Side-chain recognition between a minibinder and ribosomal protein uL24

The surface that the binder covers on uL24, a protein of the bacterial large ribosomal subunit, is built from strands, loops and a short helical stretch. It mixes nonpolar side chains with polar groups and positively charged lysines and arginines.

Target sequence: MKIKKGDTVHILSGKDRGKQGRVIEARPKDKRVVVENLNMIKRHTRPRPMSSPSRMGQQQLQPGGVIEKAAPIQLSNVMLVCPVCNRPTRVGIEVRDVKSGESSRRVRVCKRDDCREAIDK

Starting sequence of the 65-residue, three-helix binder: GEEEELEEIIEDLMEEVAMALLDHLEKHGDDAFYDRIHARANAAYDNEEEGVENLRELLRIIKAA

Folding the sequences together gives this model.
């Protein structure tokens, strides 16, 4: 999975199409990501009884409400935004050698011909 | 193995289709075309047996349009 927590992604479809946001959670097993403030769903919390007894017509309930949370987005609906050129891009993997003879590292790079900068530091 | 290799091919093709769709949308402003092709791409992404061929077909359609 090429997208990681902290990456900026562009949304490809749905109500948020064309918006961008930061990945706050990556779910490689489900091939989904959670993007900050995008794909927001409303959940109606039910009033729940308190342990105290209540009188007729006045239940001691913790009131229900509406909460919003960012639901996971399928990986096919996002595209990484390169932090250097600030455009949606295909992501390549390069093996980078170090002159000191240390082990090679796999580095994500922007595949745009006018950029090709490293995405990972 | 073969399963990991197939997943990489499908993900690379999906990125390529997405990039081509964004380029087409920028050039032509055809939202209906974009939405139709992307919906087909999503269906192909979920289809392990036909996904690669379907994504390649979509890429050809986008580049010809």
């Amino acid at each position: 999975m090429k997208i990681k927590k902290g990456d900026t992604v562009h949304i490809l479809s749905g109500k948020d199409r064309g918006k961008q946001g930061r990945v706050i959670e990556a779910r490689p097993k489900d091939k989904r990501v959670v993007v900050e403030n995008l794909n927001m769903i409303k959940r109606h919390t039910r009033p729940r009884p308190m342990s105290s007894p209540s009188r007729m017509g006045q239940q001691q309930l913790q009131p229900g409400g509406v909460i919003e949370k960012a639901a996971p987005i399928q990986l096919s609906n996002v595209m990484l935004v390169c932090p250097v050129c600030n455009r949606p891009t295909r992501v390549g993997i390069e093996v980078r050698d170090v002159k000191s003879g240390e082990s090679s590292r796999r580095v994500r790079v922007c595949k745009r011909d006018d950029c090709r900068e490293a995405i990972d530091k | 193995g073969e399963e990991e290799e197939l997943e990489e091919i499908i993900e690379d093709l999906m990125e390529e289709v997405a990039m081509a769709l964004l380029d087409h949308l920028e050039k032509h402003g055809d939202d209906a075309f974009y939405d139709r092709i992307h919906a087909r791409a999503n269906a192909a992404y979920d289809n392990e047996e036909e996904g690669v061929e379907n994504l390649r077909e979509l890429l050809r359609i986008i580049k010809a349009a």

In the starting model, the binder's first helix lays Ala18, Met19 and Leu22 over a patch that includes target Leu12, Met79 and Pro88 to Arg90, while its Asp12 and Glu15 pair with target Lys2. The second helix runs from target Arg17 past Asn77 and Ser76 to Gln74. All structures and outcomes here come from computation, and none from experiment. Each trial alters the best design so far and is compared with it.

1. Met19→Phe is favored by the calculation. Like the methionine, the phenylalanine lies against target Met79, Thr89, Arg90 and Arg112, although binder Glu16, Ala18 and His38 give up some packing. Since its partners are the same, the gain probably reflects fit: a broad, rigid ring may cover Met79 and the arginine side chains better than a flexible chain does. Phe19 is carried forward.

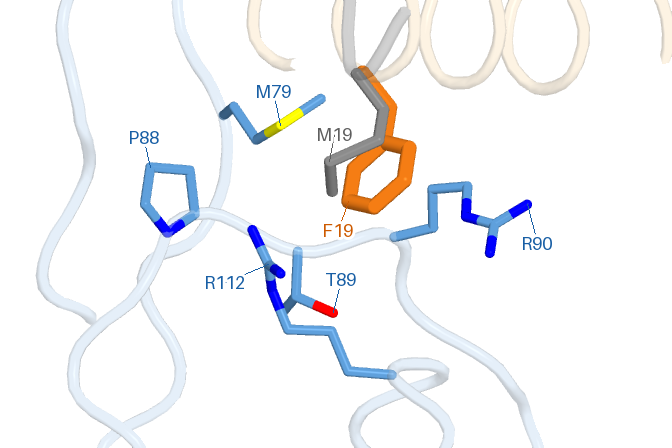
Met19→Phe beside target Met79, Thr89, Arg90 and Arg112, with the old side chain in gray, the new one in orange and target residues in blue. Each close-up shows one of several predicted models, with close polar atoms joined by dashes; the text follows the consensus of the predictions, so the two can differ.

2. With Asp12→Phe/Ala18→Ile/His38→Thr, predicted binding is greatly reduced. Beforehand, binder Asp12 forms a salt bridge with target Lys2, and Ala18 and His38 both touch target Leu12. The variant cannot be placed reliably on the target, so its contacts are unknown and no single substitution can be blamed.

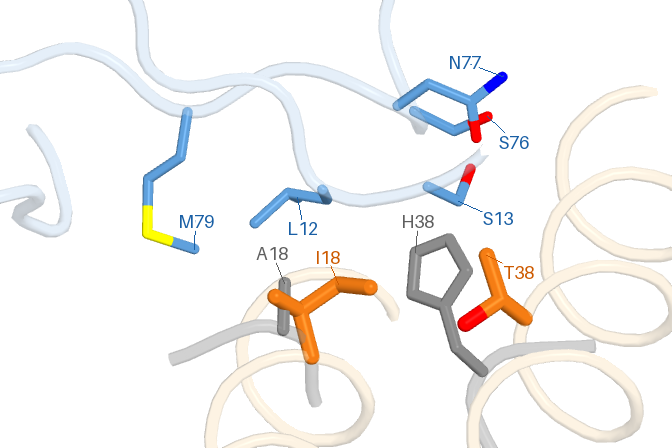
His38→Thr and Ala18→Ile near target Leu12, Ser13, Ser76, Asn77 and Met79.

3. Asp12→Trp/Glu15→Gln/Tyr34→Ile comes out far behind in the prediction. Target Lys2 loses its salt bridges to binder positions 12 and 15, and the tryptophan finds no lasting partner, though Gln15 keeps the hydrogen bond to the backbone of target Val91. Ile34 touches target Leu12 but lacks the hydroxyl that bonded to its backbone, and no longer rests on target Arg17. Any of these losses could contribute.

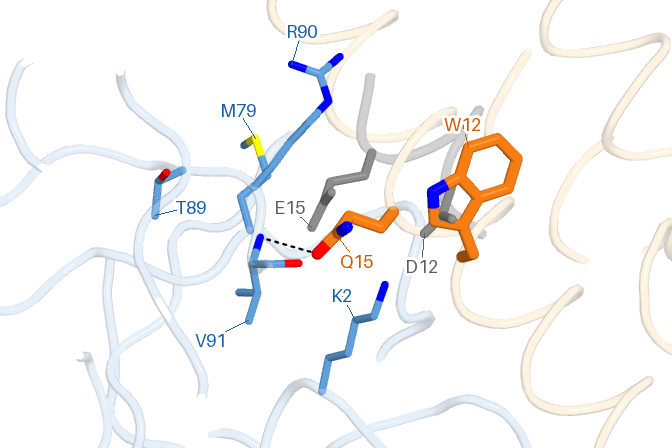
Glu15→Gln and Asp12→Trp with target Lys2, Arg90 and Val91.

4. Asp23→Glu/Asn54→Asp improves predicted binding. Neither position 23 in the first helix nor position 54 in the third holds a steady contact with the target, before or after, so the contacts do not explain the gain. Both substitutions are kept.

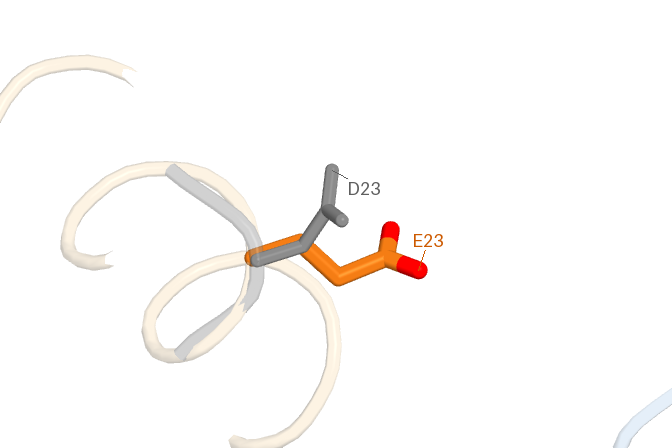
Asp23→Glu, with no target residue near enough to be drawn.

5. On making Phe19→Ile, the modelled interaction gets much weaker. The isoleucine still meets target Met79 and Arg90 but does not reach Thr89 or Arg112. A shorter side chain that branches next to the backbone seems unable to span a patch that both phenylalanine and methionine cover.

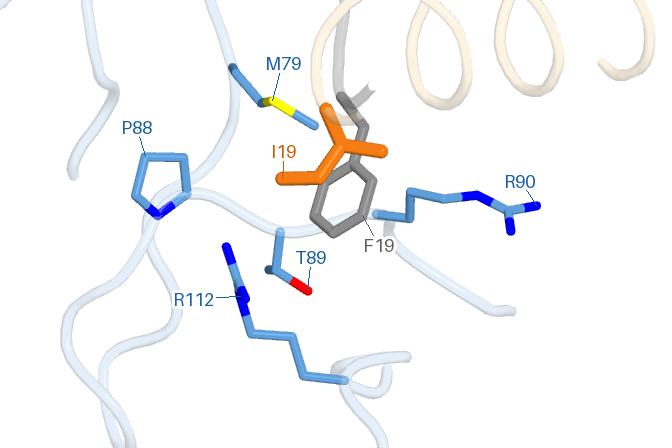
Phe19→Ile among target Met79, Pro88, Thr89, Arg90 and Arg112.

6. Ala41→Ile leaves predicted binding essentially unchanged. Neither side chain at this second-helix position engages the target. Contacts shift elsewhere, including a new salt bridge from binder Glu8 to target Arg106, without evident net benefit. The best design so far stays as it is.

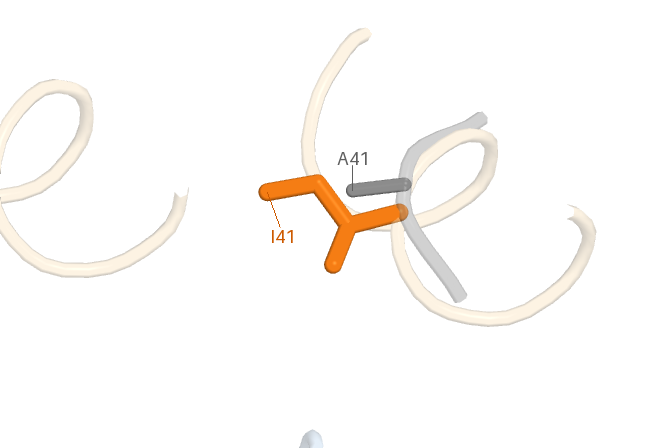
Ala41→Ile, with no target residue within drawing distance.

7. Glu2→Pro/Glu15→Gln/Ala41→Ile comes out ahead in the prediction. Binder positions 2 and 41 make no steady target contact. Gln15 retains the hydrogen bond to the backbone of target Val91, which needs no charge, but gives up the glutamate's contacts with target Lys2 and Arg90. Meanwhile binder Glu11 bonds to the Lys2 backbone, and Met14 and His38 gain packing with target Leu75 and Ser13, respectively. Ile41 alone made little difference, but the credit cannot be assigned further. All three substitutions are carried forward.

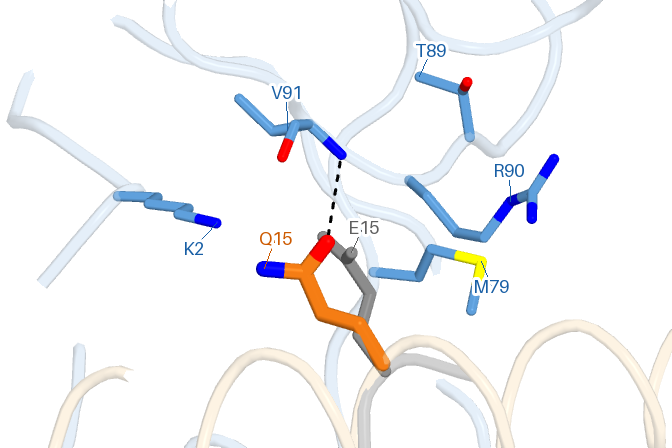
Glu15→Gln next to target Lys2, Met79, Arg90 and Val91.

8. Asp35→Asn is neither favored nor disfavored by the calculation. The salt bridge from this second-helix position to target Arg17 becomes a hydrogen bond. A neutral polar partner appears sufficient, perhaps because binder Asp31 also pairs with that arginine. Asp35 is retained.

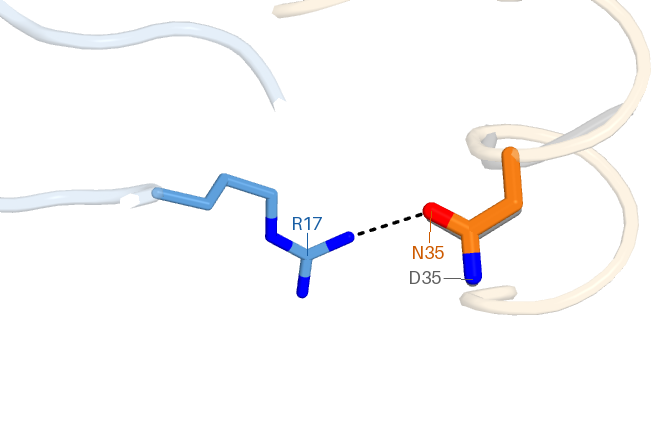
Asp35→Asn opposite target Arg17.

9. Under Gln15→Glu/Phe19→Met, which restores two starting residues, predicted binding is reduced. Glu15 regains its salt bridge to target Lys2, and Met19 touches the same residues as the ring did, but binder Glu16 loses its salt bridges to target Arg90 and Lys111. The result agrees with the preference for phenylalanine in trial 1, although the two reversions are not separated here.

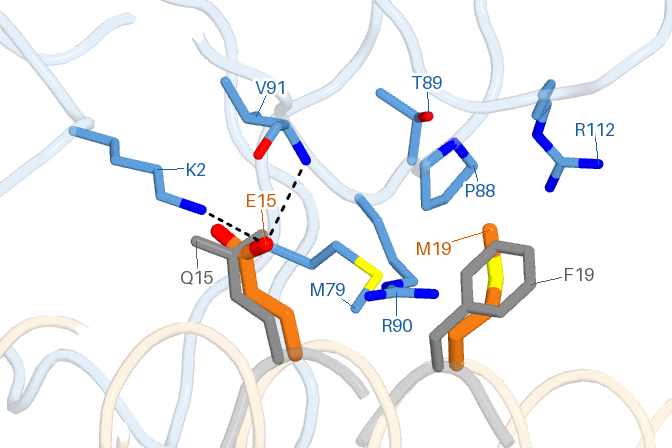
Phe19→Met and Gln15→Glu with target Lys2, Met79, Arg90, Val91 and Arg112.

10. Ile9→Leu/Gln15→Glu/Phe19→Met is disfavored by the calculation. Binder position 9 stays out of the interface with either side chain. The reversions bring much the same contact changes as in trial 9, and this time Met19 also misses target Arg112. Leu9 evidently does not make up for them.

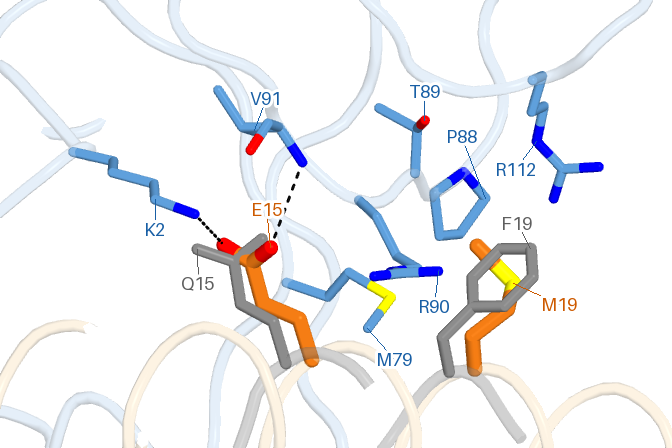
Phe19→Met and Gln15→Glu facing target Lys2, Met79, Thr89, Arg90 and Arg112.

11. Tyr45→Arg makes the modelled interaction much weaker. The tyrosine, late in the second helix, lies across target Lys31, Gln74, Leu75 and Ser76. Arginine touches Gln74 and hydrogen-bonds to Ser76 but leaves Lys31 and Leu75, and binder Met14 also parts from Leu75. The new polar bond seems a poor exchange for the ring's packing, and a positive charge near Lys31 may add to the cost.

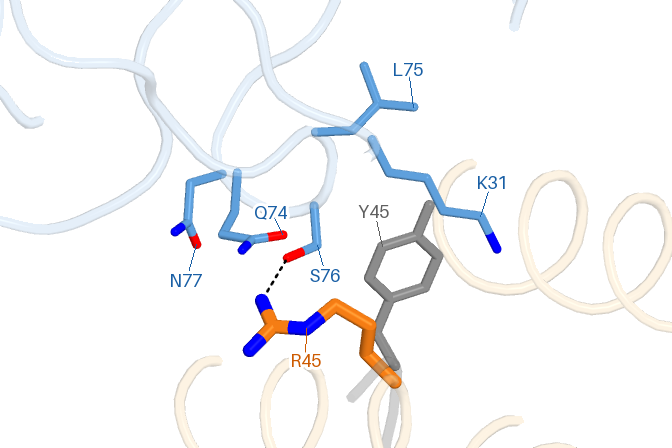
Tyr45→Arg beside target Lys31, Gln74, Leu75, Ser76 and Asn77.

12. For Tyr45→Gln/Asp46→Thr, predicted binding is sharply reduced. Gln45 hydrogen-bonds to target Gln74 and Ser76 in place of the ring's broad contact, while Thr46 drops the aspartate's bond to Gln74. Binder Glu48 also loses its salt bridge to target Lys31. Polar bonds again appear not to replace the ring, though the change at position 46 may share the blame.

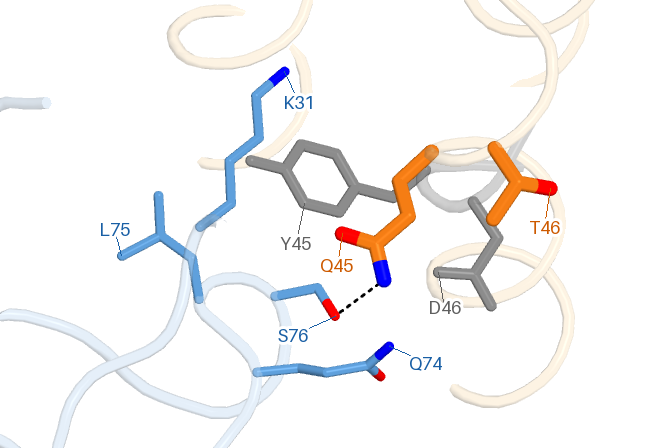
Tyr45→Gln/Asp46→Thr near target Lys31, Gln74, Leu75 and Ser76.

13. Gln15→Leu/Tyr45→Ser is strongly disfavored by the calculation. No trustworthy arrangement of the complex emerges, so any explanation rests on chemistry. A leucine side chain cannot make the glutamine's hydrogen bond to target Val91, and serine is too small to cover the tyrosine's site, so the hold of both helices may suffer at once.

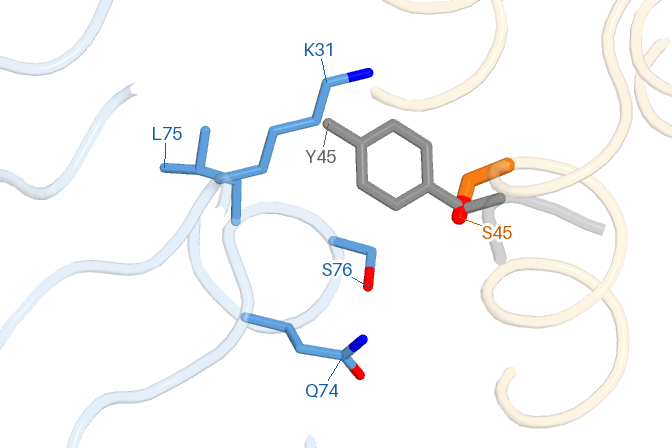
Tyr45→Ser with target Lys31, Gln74, Leu75 and Ser76.

14. After Glu8→Asp, predicted binding is about the same. The aspartate, shorter by one carbon, loses the salt bridge to target Arg106, which suggests that this pairing early in the first helix contributes little. The substitution is not adopted.

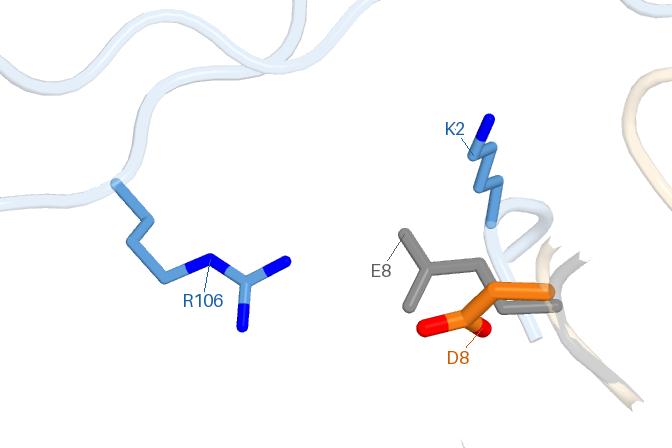
Glu8→Asp near target Lys2 and Arg106.

15. Phe19→Ile, now made on the design from trial 7, comes out far behind in the prediction. Isoleucine reaches target Met79, Thr89 and Arg90 but again misses Arg112, and salt bridges to target Arg90 and Lys111 pass from binder Glu16 to Asp12. A large penalty in two backgrounds suggests that this site needs reach and shape as well as nonpolar character.

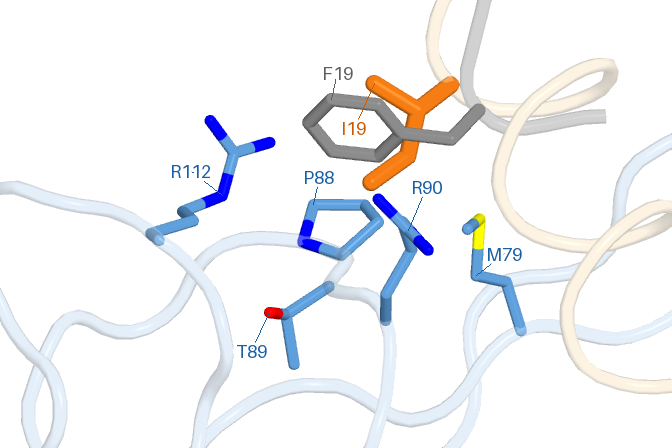
Phe19→Ile facing target Met79, Pro88, Thr89, Arg90 and Arg112.

16. Leu25→Val comes out roughly level in the prediction. Both side chains only graze target Arg17 from the first helix, so there is probably little interaction to lose by shortening the residue. Leu25 stays.

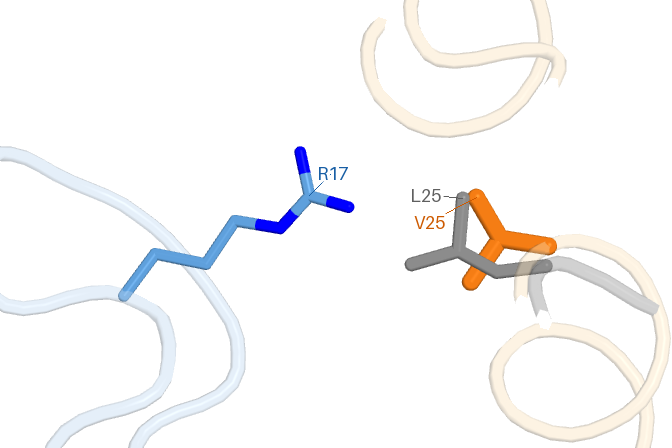
Leu25→Val alongside target Arg17.

17. With Glu11→Asp/Phe19→Asp/Asp46→Tyr, the modelled interaction gets far weaker. Asp11 loses the bond to the backbone of target Lys2, and Tyr46 leans on target Gln74 instead of hydrogen-bonding to it. Asp19 forms salt bridges with target Arg90 and Arg112, while those of binder Glu16 disappear. Replacing the ring with a small charged group beside nonpolar target Met79 is a plausible cost, but the trial does not isolate it.

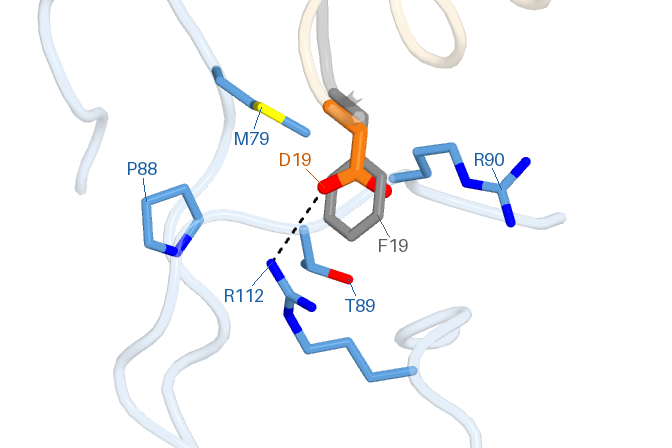
Phe19→Asp among target Met79, Thr89, Arg90 and Arg112.

18. Tyr45→Pro reduces predicted binding. Proline keeps none of the tyrosine's contacts, and binder Met14 comes away from target Leu75 and Ser76. Binder Glu7 and Asp46 pick up interactions with target Lys31, which may be why the penalty is smaller than with arginine, despite proline's tendency to disturb helices.

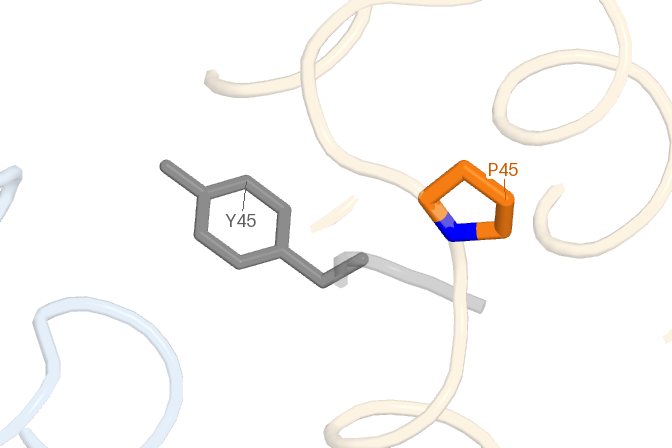
Tyr45→Pro, with the old binder superimposed on the new pose and no target residue close enough to draw.

19. Glu7→Gln/Glu11→Tyr leaves predicted binding practically unchanged. Binder position 7 loses only a glancing contact with target Lys31. Tyr11 trades the hydrogen bond to the backbone of target Lys2 for packing against Lys2 and Leu75, while binder Met14 and Tyr45 lose touch with that leucine. Gains and losses may simply cancel, and the pair is not kept.

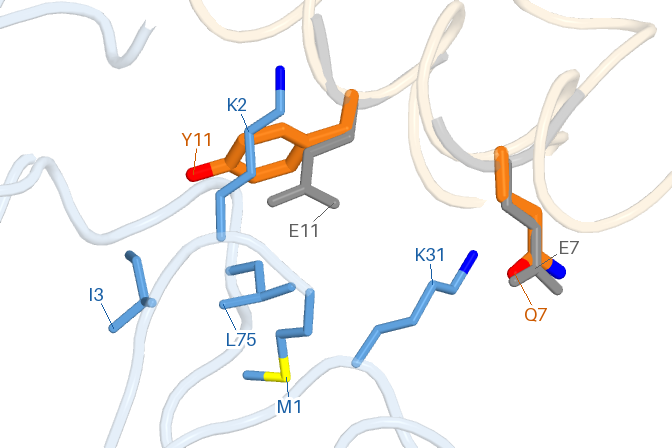
Glu11→Tyr and Glu7→Gln with target Met1, Lys2, Ile3, Lys31 and Leu75.

The best design overall is the one from trial 7, which comes out far ahead of the start in the prediction and has a confidently modelled interface. It carries Glu2→Pro/Glu15→Gln/Met19→Phe/Asp23→Glu/Ala41→Ile/Asn54→Asp.

Final sequence: GPEEELEEIIEDLMQEVAFALLEHLEKHGDDAFYDRIHARINAAYDNEEEGVEDLRELLRIIKAA

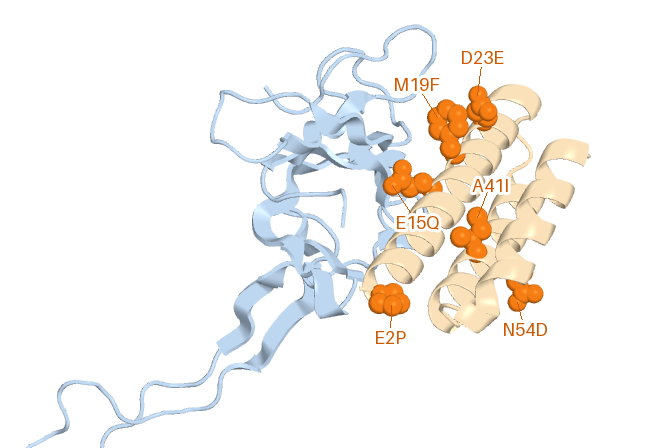
The whole final complex, with the target in pale blue, the binder in pale orange and side chains that differ from the start as orange spheres.

Against this target, the predictions favor an aromatic anchor on each contacting helix. At binder position 19, phenylalanine covers target Met79, Thr89, Arg90 and Arg112; methionine does less well and isoleucine much less well. At position 45, tyrosine spans target Lys31 and Gln74 to Ser76, and every variant lacking it falls behind in the prediction.

Around these anchors, the favored model places polar side chains against the target's backbone: binder Gln15 at Val91, Tyr34 at Leu12 and His38 at Ser76. Binder Asn42 and Asp46 add hydrogen bonds along the target's Gln74 to Asn77 stretch, and Met14 and Leu22 add nonpolar packing. The binder's acidic Asp12, Glu16, Asp31 and Glu48 meet the target's lysines and arginines. These supporting roles are seen in the model but not tested singly, whereas the salt bridges from positions 8 and 35 can each be given up with little predicted effect.

The predictions argue chiefly against replacing either ring with a small, polar or charged side chain, even one that makes new hydrogen bonds or salt bridges. They also advise caution with combined changes that remove Asp12 together with Tyr34 or His38.